# Reading a nanobody interface, one mutant at a time

Our target is an NTR domain-containing protein from Adineta steineri, possibly just one domain of it: MMYSLLLFTVLIGSTISCKCAMHPALNEDFQKTHTIFMGSVVSKSQSPTLIDAVEYTMKVEEAYKGTSVGAILIVRARVNGASCGIGDISVGDHWQMWLSEDGTTNSCTRSTSDINENRAELQQLANQ

Our starting binder is a nanobody of 126 residues: QVQLQESGGGLVQAGGSLRLSCAASGNIPNIVLTGWYRQAPGKERELVASISSDGDTFYADSVKGRFTISRDNAKNTVYLQMNSLKPEDTAVYYCAAFARPPGGDPSELYELYAYWGQGTQVTVSS

The predicted pose of the binder on its target:
Amino acid sequence: MMYSLLLFTVLIGSTISCKCAMHPALNEDFQKTHTIFMGSVVSKSQSPTLIDAVEYTMKVEEAYKGTSVGAILIVRARVNGASCGIGDISVGDHWQMWLSEDGTTNSCTRSTSDINENRAELQQLANQ
Amino acid sequence: QVQLQESGGGLVQAGGSLRLSCAASGNIPNIVLTGWYRQAPGKERELVASISSDGDTFYADSVKGRFTISRDNAKNTVYLQMNSLKPEDTAVYYCAAFARPPGGDPSELYELYAYWGQGTQVTVSS
Repeated sequence: MMYSLLLFTVLIGSTISCKCAMHPALNEDFQKTHTIFMGSVVSKSQSPTLIDAVEYTMKVEEAYKGTSVGAILIVRARVNGASCGIGDISVGDHWQMWLSEDGTTNSCTRSTSDINENRAELQQLANQ
Repeated sequence: QVQLQESGGGLVQAGGSLRLSCAASGNIPNIVLTGWYRQAPGKERELVASISSDGDTFYADSVKGRFTISRDNAKNTVYLQMNSLKPEDTAVYYCAAFARPPGGDPSELYELYAYWGQGTQVTVSS
């Protein structure tokens, strides 16, 4: 008797991880990125449209591309690292942000809480 | 057209206090954030303090512990209480409100629309 009840064994252990390509060289990444700035988080809320995401209201303190000092931007990012999230950022935190055209970022971008990362080079690129 | 109007600026001696007020002349829908900016001669405009629609407050490091932002929803007015004033606080202070544009798709918009006041001078003498 051949049981045709093939148990569809679902392999679970390797399907939920964030994988990132290596960053392009800084000047290439600068050219392809829509908006780049350093700023402060002034408020945050749960995203109304993106599951597991936070909307950060940020003020621009240094503008490198696609924005101006003093602008207020909505930055969207997921929290969970498995979804390429950037963690849960607090009000008052300073970040260097690398945003897509729709205002999103993730852990595969150069976005970082180390606001001095490449800062001199970014200032030079912004002045070109 | 909605206008923001600042009041309460003036001349004060170091260590003194001032209270700035910002009143809107009409309804601004979908406000996310209201705040105070300042611009001293030869410097860029900087955010001093803000209050979100959810009540979250933010302060620049240079003013923490000295300035307090608050809101009176019944009067549609935002206040900046400035204590322990220093000559470095001398600037034109601007009220600003930041709102989502009407009819925009929140998932596709990341820059808020800004409404600005005319500015009020604060001068702190030593």

The site is mostly beta strand. The target offers hydrophobic side chains at Val42, Ile72, Leu73 and Ile74, with charged Glu55, Lys59 and Arg76 around them and a loop carrying Glu101. The nanobody's CDR3 runs along the Ile72 strand, while CDR1 and CDR2 meet Val42.

Every structure and outcome here is predicted by a model; none comes from an experiment. We number each chain sequentially, without an antibody scheme, and compare each mutant with the best design so far, which we call the template.

## Leu33 to Tyr

We begin in CDR1, where Leu33 to Tyr makes binding far less likely, by the model. The leucine rests against the target's Val42. With tyrosine, the model cannot place the nanobody reliably, so we have no new contacts to read. Perhaps the longer, polar-tipped ring does not fit there. We keep leucine.

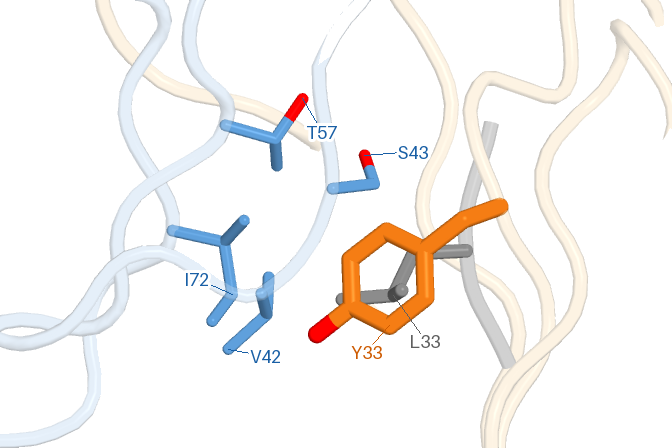
Leu33 to Tyr near the target's Val42, Ser43, Thr57 and Ile72, with the old side chain gray, the new one orange and target residues blue. In every panel, a dashed line is a polar contact in that particular model; some don't hold up in repeat predictions, and the text doesn't count them.

## Leu112 to Lys

In CDR3, Leu112 to Lys gives a mutant the model finds much less likely to bind. Leucine does two jobs here: its backbone hydrogen-bonds to the backbone of the target's Ile72, and its side chain lies on Ile72 and Ile74. The mutant has no trustworthy pose. A charge would plausibly be costly against those oily side chains, and the template stands.

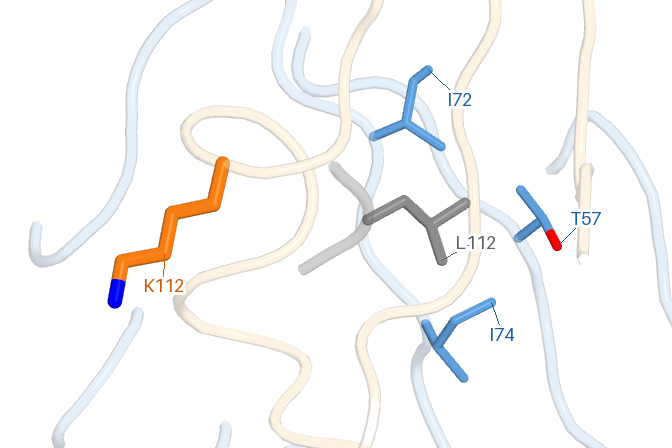
Leu112 to Lys, overlaid on the template's pose, with the target's Thr57, Ile72 and Ile74.

## Leu112 to Phe

With Leu112 to Phe, the predicted chance of binding again falls steeply. Phenylalanine is hydrophobic, yet leucine's fit on the target's Ile72 and Ile74 gives way to an uncertain complex. Removing the charge is not enough, and the broad ring may be too bulky. We set it aside.

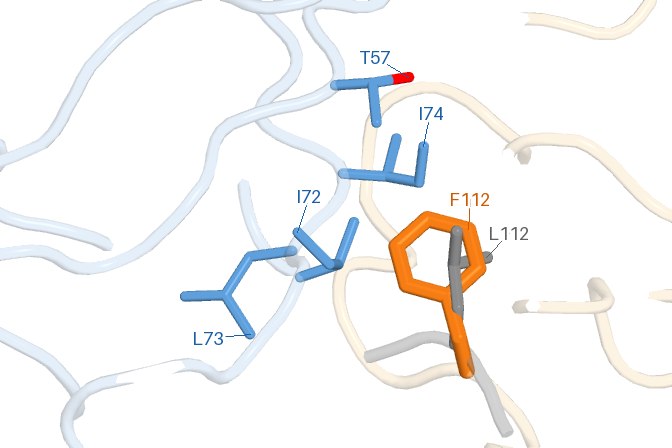
Leu112 to Phe, superimposed on the template's pose, beside the target's Thr57, Ile72, Leu73 and Ile74.

## Leu112 to Ile

Leu112 to Ile is also far less likely to bind, by the model, which again settles on no dependable arrangement. Isoleucine has the same atoms as leucine but branches closer to the backbone. I infer that shape matters against the target's two isoleucines, beyond size and oiliness. Leu112 stays.

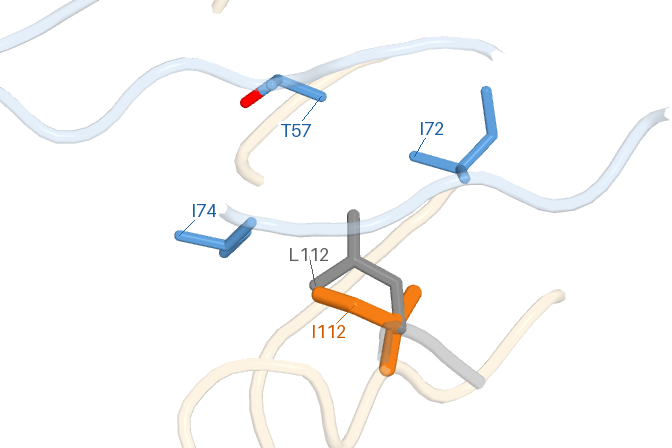
Leu112 to Ile among the target's Thr57, Ile72 and Ile74.

## Phe98 to Lys, Arg100 to Gln, Pro106 to Trp and Glu108 to Phe

Now we take Phe98 to Lys, Arg100 to Gln, Pro106 to Trp and Glu108 to Phe together, and the model rates binding much less likely. In the template's CDR3, Phe98 leans on the target's Ile72, Arg100 forms a salt bridge with Glu55 despite the like charge of Arg76 nearby, Pro106 hydrogen-bonds through its backbone to Arg76, and Glu108 only grazes Arg76.

The mutant cannot be positioned with confidence. Lost packing, a lost charge pair or a reshaped loop could each contribute, and we cannot separate them. None of the four is kept.

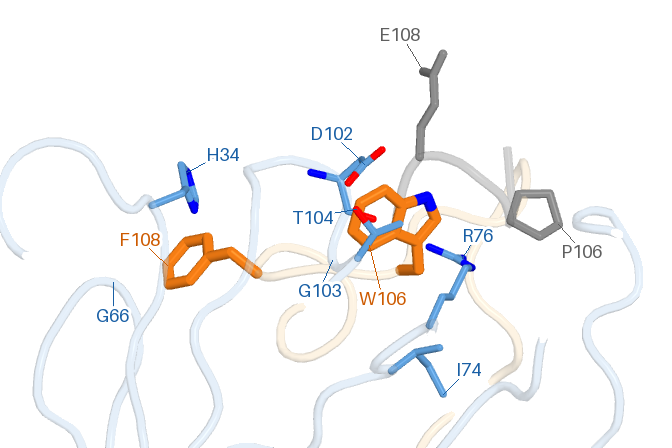
Glu108 to Phe and Pro106 to Trp, laid over the template's pose, with target residues including His34, Ile74, Arg76 and Asp102.

## Tyr110 to Ile

Tyr110 to Ile, in CDR3, makes the nanobody far more likely to bind, by the model. The tyrosine hydrogen-bonds to the target's His34 and lies against His34, Glu101 and Gly103. Isoleucine gives these up, retains the backbone hydrogen bond with the target's Ile74, and now rests its side chain on Ile74 too.

Notice the neighbour: the binder's Leu109 gains packing against the target's Thr35 and Leu73. Removing the ring may let this stretch of loop settle into better hydrophobic contact. This mutant becomes our template.

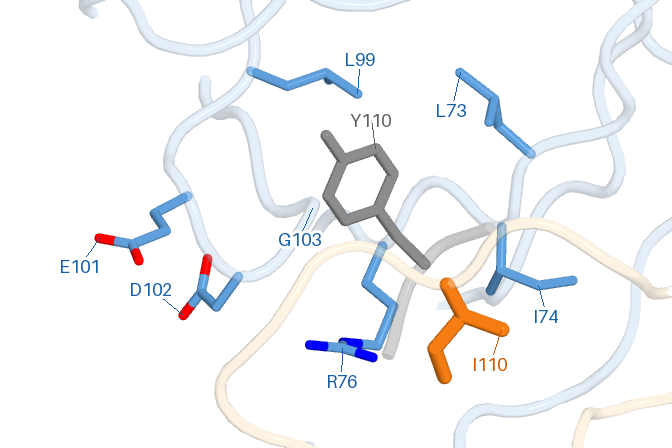
Tyr110 to Ile with the target's Leu73, Ile74, Arg76, Leu99 and residues Glu101 to Gly103.

## Arg100 to Tyr

Arg100 to Tyr lowers the predicted likelihood of binding. Arginine's salt bridge with the target's Glu55 becomes a neutral hydrogen bond, and the ring adds packing on Ile74. In this setting, the new contacts apparently do not repay the lost charge pair, so the template keeps arginine.

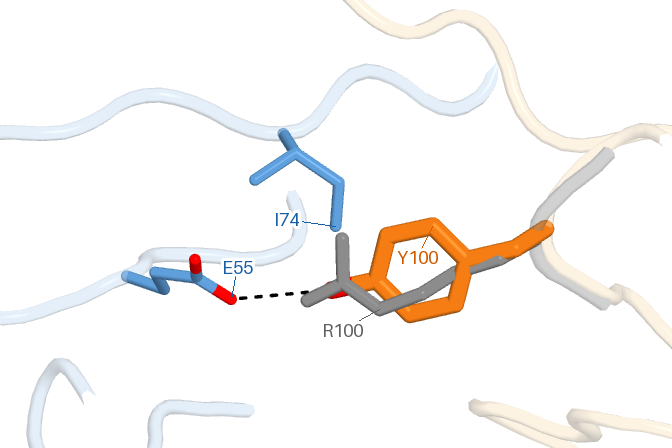
Arg100 to Tyr next to the target's Glu55 and Ile74.

## Pro29 to Ser

Back in CDR1, Pro29 to Ser is more likely to bind, by the model. Neither residue makes lasting contact with the target. The difference appears in CDR2, where the binder's Asp56 now sits against the target's Ser43 and hydrogen-bonds to the backbone of Lys44. Releasing proline's constraint may let the neighbouring loops adjust, though the contacts do not show how. We carry Ser29 forward.

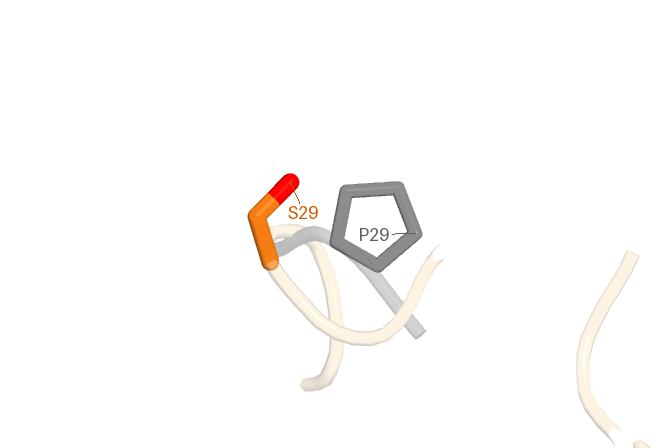
Pro29 to Ser, with no target residue near enough to draw.

## Ser107 to Asn

Ser107 to Asn leaves the modelled chance of binding about the same. In the current template, this CDR3 serine only brushes the target's Glu101 and Asp102. Asparagine does likewise and adds a faint touch on Arg76. Neither polar side chain appears to contribute much, and we stay with serine.

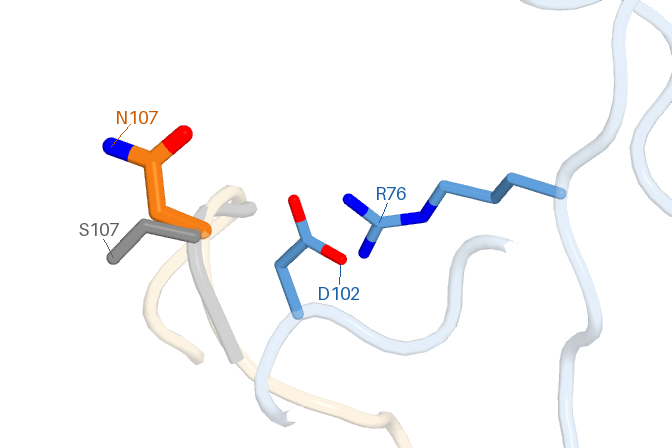
Ser107 to Asn near the target's Arg76 and Asp102.

## Ile110 to Leu

For Ile110 to Leu, the model judges binding far less likely. Isoleucine's packing and backbone hydrogen bond with the target's Ile74 disappear, and leucine merely skims Ile72, Leu73 and Ile74. The binder's Leu109 also loses its hold on Thr35 and Leu73, along with a backbone hydrogen bond to Glu101. Moving one branch point seems to unseat this whole segment. Ile110 remains.

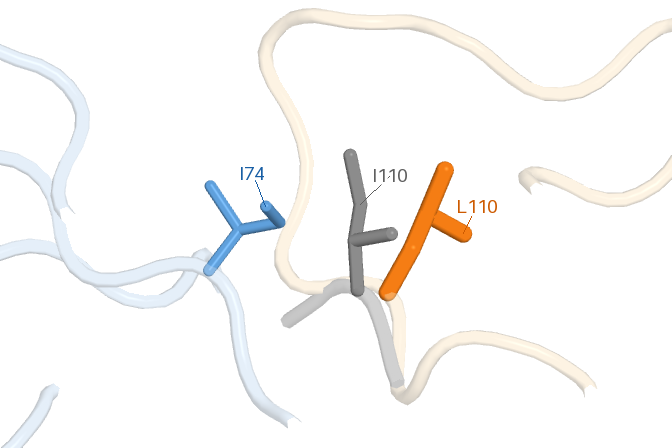
Ile110 to Leu beside the target's Ile74.

## Glu111 to Tyr

Glu111 to Tyr sharply reduces the likelihood of binding in the model. Although charged, this CDR3 glutamate lies against the target's Ala71 and Leu73, presumably using its carbon stem. You might expect a ring to suit those neighbours, but no reliable complex emerges. Bulk or the lost charge could be responsible. We retain glutamate.

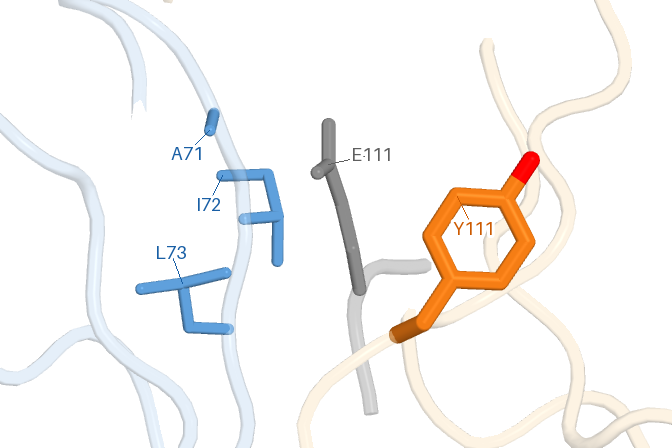
Glu111 to Tyr against the target's Ala71, Ile72 and Leu73.

## Asp54 to Thr, Arg100 to Tyr, Glu108 to Lys and Tyr113 to Glu

Together, Asp54 to Thr, Arg100 to Tyr, Glu108 to Lys and Tyr113 to Glu give a mutant that is more likely to bind, by the model. The clearest new contact is at CDR3 position 108. Glutamate there only skirts the target's Arg76 and its acidic loop, whereas lysine lies against Glu101 and forms a salt bridge with it.

Tyr100 surrenders the salt bridge to Glu55 and makes only glancing contact with Glu55 and Ile74. Position 54, in CDR2, just brushes the target's Lys44 and Ser45 either way, and position 113, in CDR3, has no stable contact before or after.

The new charge pair is a tempting explanation, but no mutant isolates it. And remember that Tyr100 alone was unfavorable on an earlier template, so it may be a passenger. All four mutations enter the template.

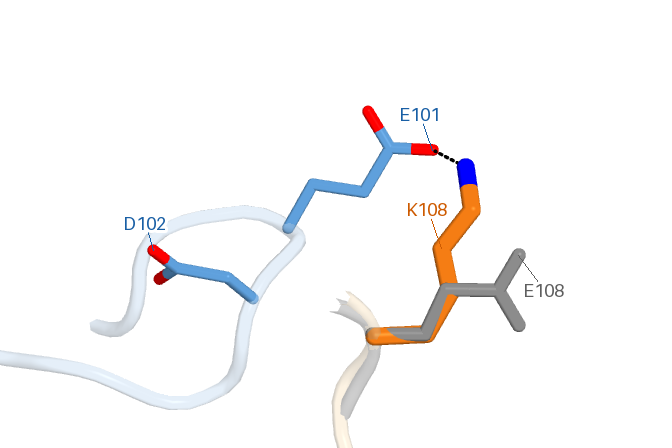
Glu108 to Lys with the target's Glu101 and Asp102.

## Leu112 to Ala

Leu112 to Ala is predicted to be much less likely to bind. This time we can read the pose: alanine keeps both the backbone hydrogen bond and the packing with the target's Ile72, but no longer reaches Ile74. Alongside lysine, phenylalanine and isoleucine, this suggests a need for leucine's particular shape, spanning both target side chains. The template is unchanged.

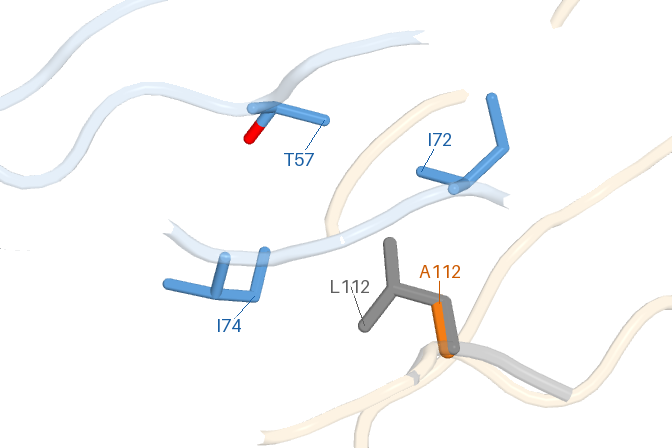
Leu112 to Ala with the target's Thr57, Ile72 and Ile74.

## Ile110 to Met

By the model, Ile110 to Met is about as likely to bind as the template. Methionine preserves the packing and the backbone hydrogen bond with the target's Ile74. Its flexible, unbranched chain may adapt where leucine's fork does not. With no clear gain, we keep isoleucine.

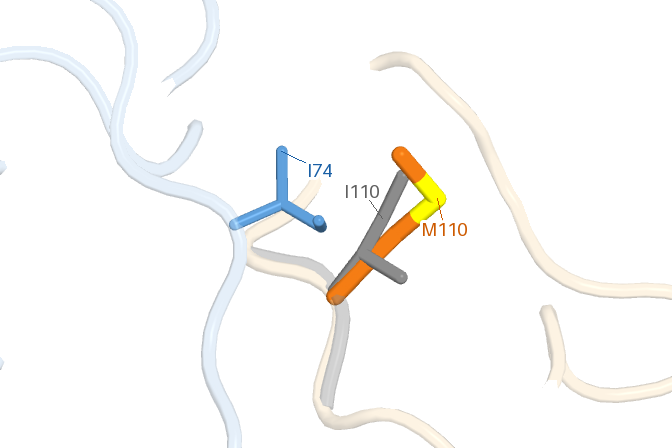
Ile110 to Met against the target's Ile74.

## Ile28 to Thr, Thr54 to Asp, Tyr100 to Arg and Ile110 to Arg

Combining Ile28 to Thr, Thr54 to Asp, Tyr100 to Arg and Ile110 to Arg makes predicted binding far less likely. Arg110 keeps the backbone hydrogen bond with the target's Ile74, but its side chain leaves Ile74 for His34 and Glu101, much like the original tyrosine.

The restored Arg100 finds no steady partner, Asp54 just grazes the target's Ser45, and CDR1 position 28 still has no lasting contact. The binder's Asp56 also loses its packing on Val91. I suspect position 110, but four simultaneous mutations leave that unproven. We keep none.

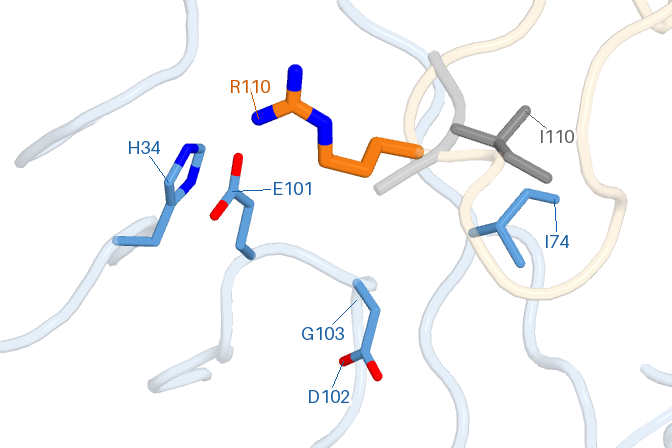
Ile110 to Arg with the target's His34, Ile74, Glu101, Asp102 and Gly103.

## What this target wants

The best design carries Pro29 to Ser, Asp54 to Thr, Arg100 to Tyr, Glu108 to Lys, Tyr110 to Ile and Tyr113 to Glu. The model is confident in its interface and finds it far more likely to bind than our starting nanobody.

Here is its sequence: QVQLQESGGGLVQAGGSLRLSCAASGNISNIVLTGWYRQAPGKERELVASISSTGDTFYADSVKGRFTISRDNAKNTVYLQMNSLKPEDTAVYYCAAFAYPPGGDPSKLIELEAYWGQGTQVTVSS

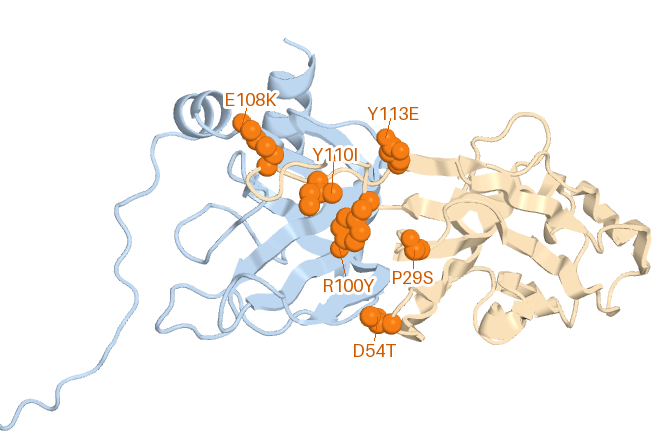
The final complex, with the target pale blue, the binder pale orange and side chains that differ from the start as orange spheres.

The predictions favor a CDR3 whose backbone pairs with the target at three points: binder Leu109 with Glu101, Ile110 with Ile74, and Leu112 with Ile72. They favor leucine at 112, covering both target isoleucines, and isoleucine or methionine at 110, resting on Ile74. Leu109 then lies on the target's Thr35, Leu73, Leu99 and Gly103, and Glu111 on Ala71 and Leu73.

Around that core, the binder's Leu33 and Phe58 cover Val42, Phe98 meets Ile72, framework Leu47 meets Lys59, and Asp56 and Pro106 hydrogen-bond to Lys44 and Arg76. Of these, only Leu33 is tested alone. Serine is preferred to proline at 29, and lysine at 108 complements the target's Glu101, though its support comes from a combined mutant.

The predictions disfavor tyrosine at binder positions 33, 110 and 111, leucine at 110, and every replacement tried at 112. Above all, they favor hydrophobic side chains of closely matched shape along the Ile72 to Ile74 strand, where even exchanging leucine and isoleucine can be costly.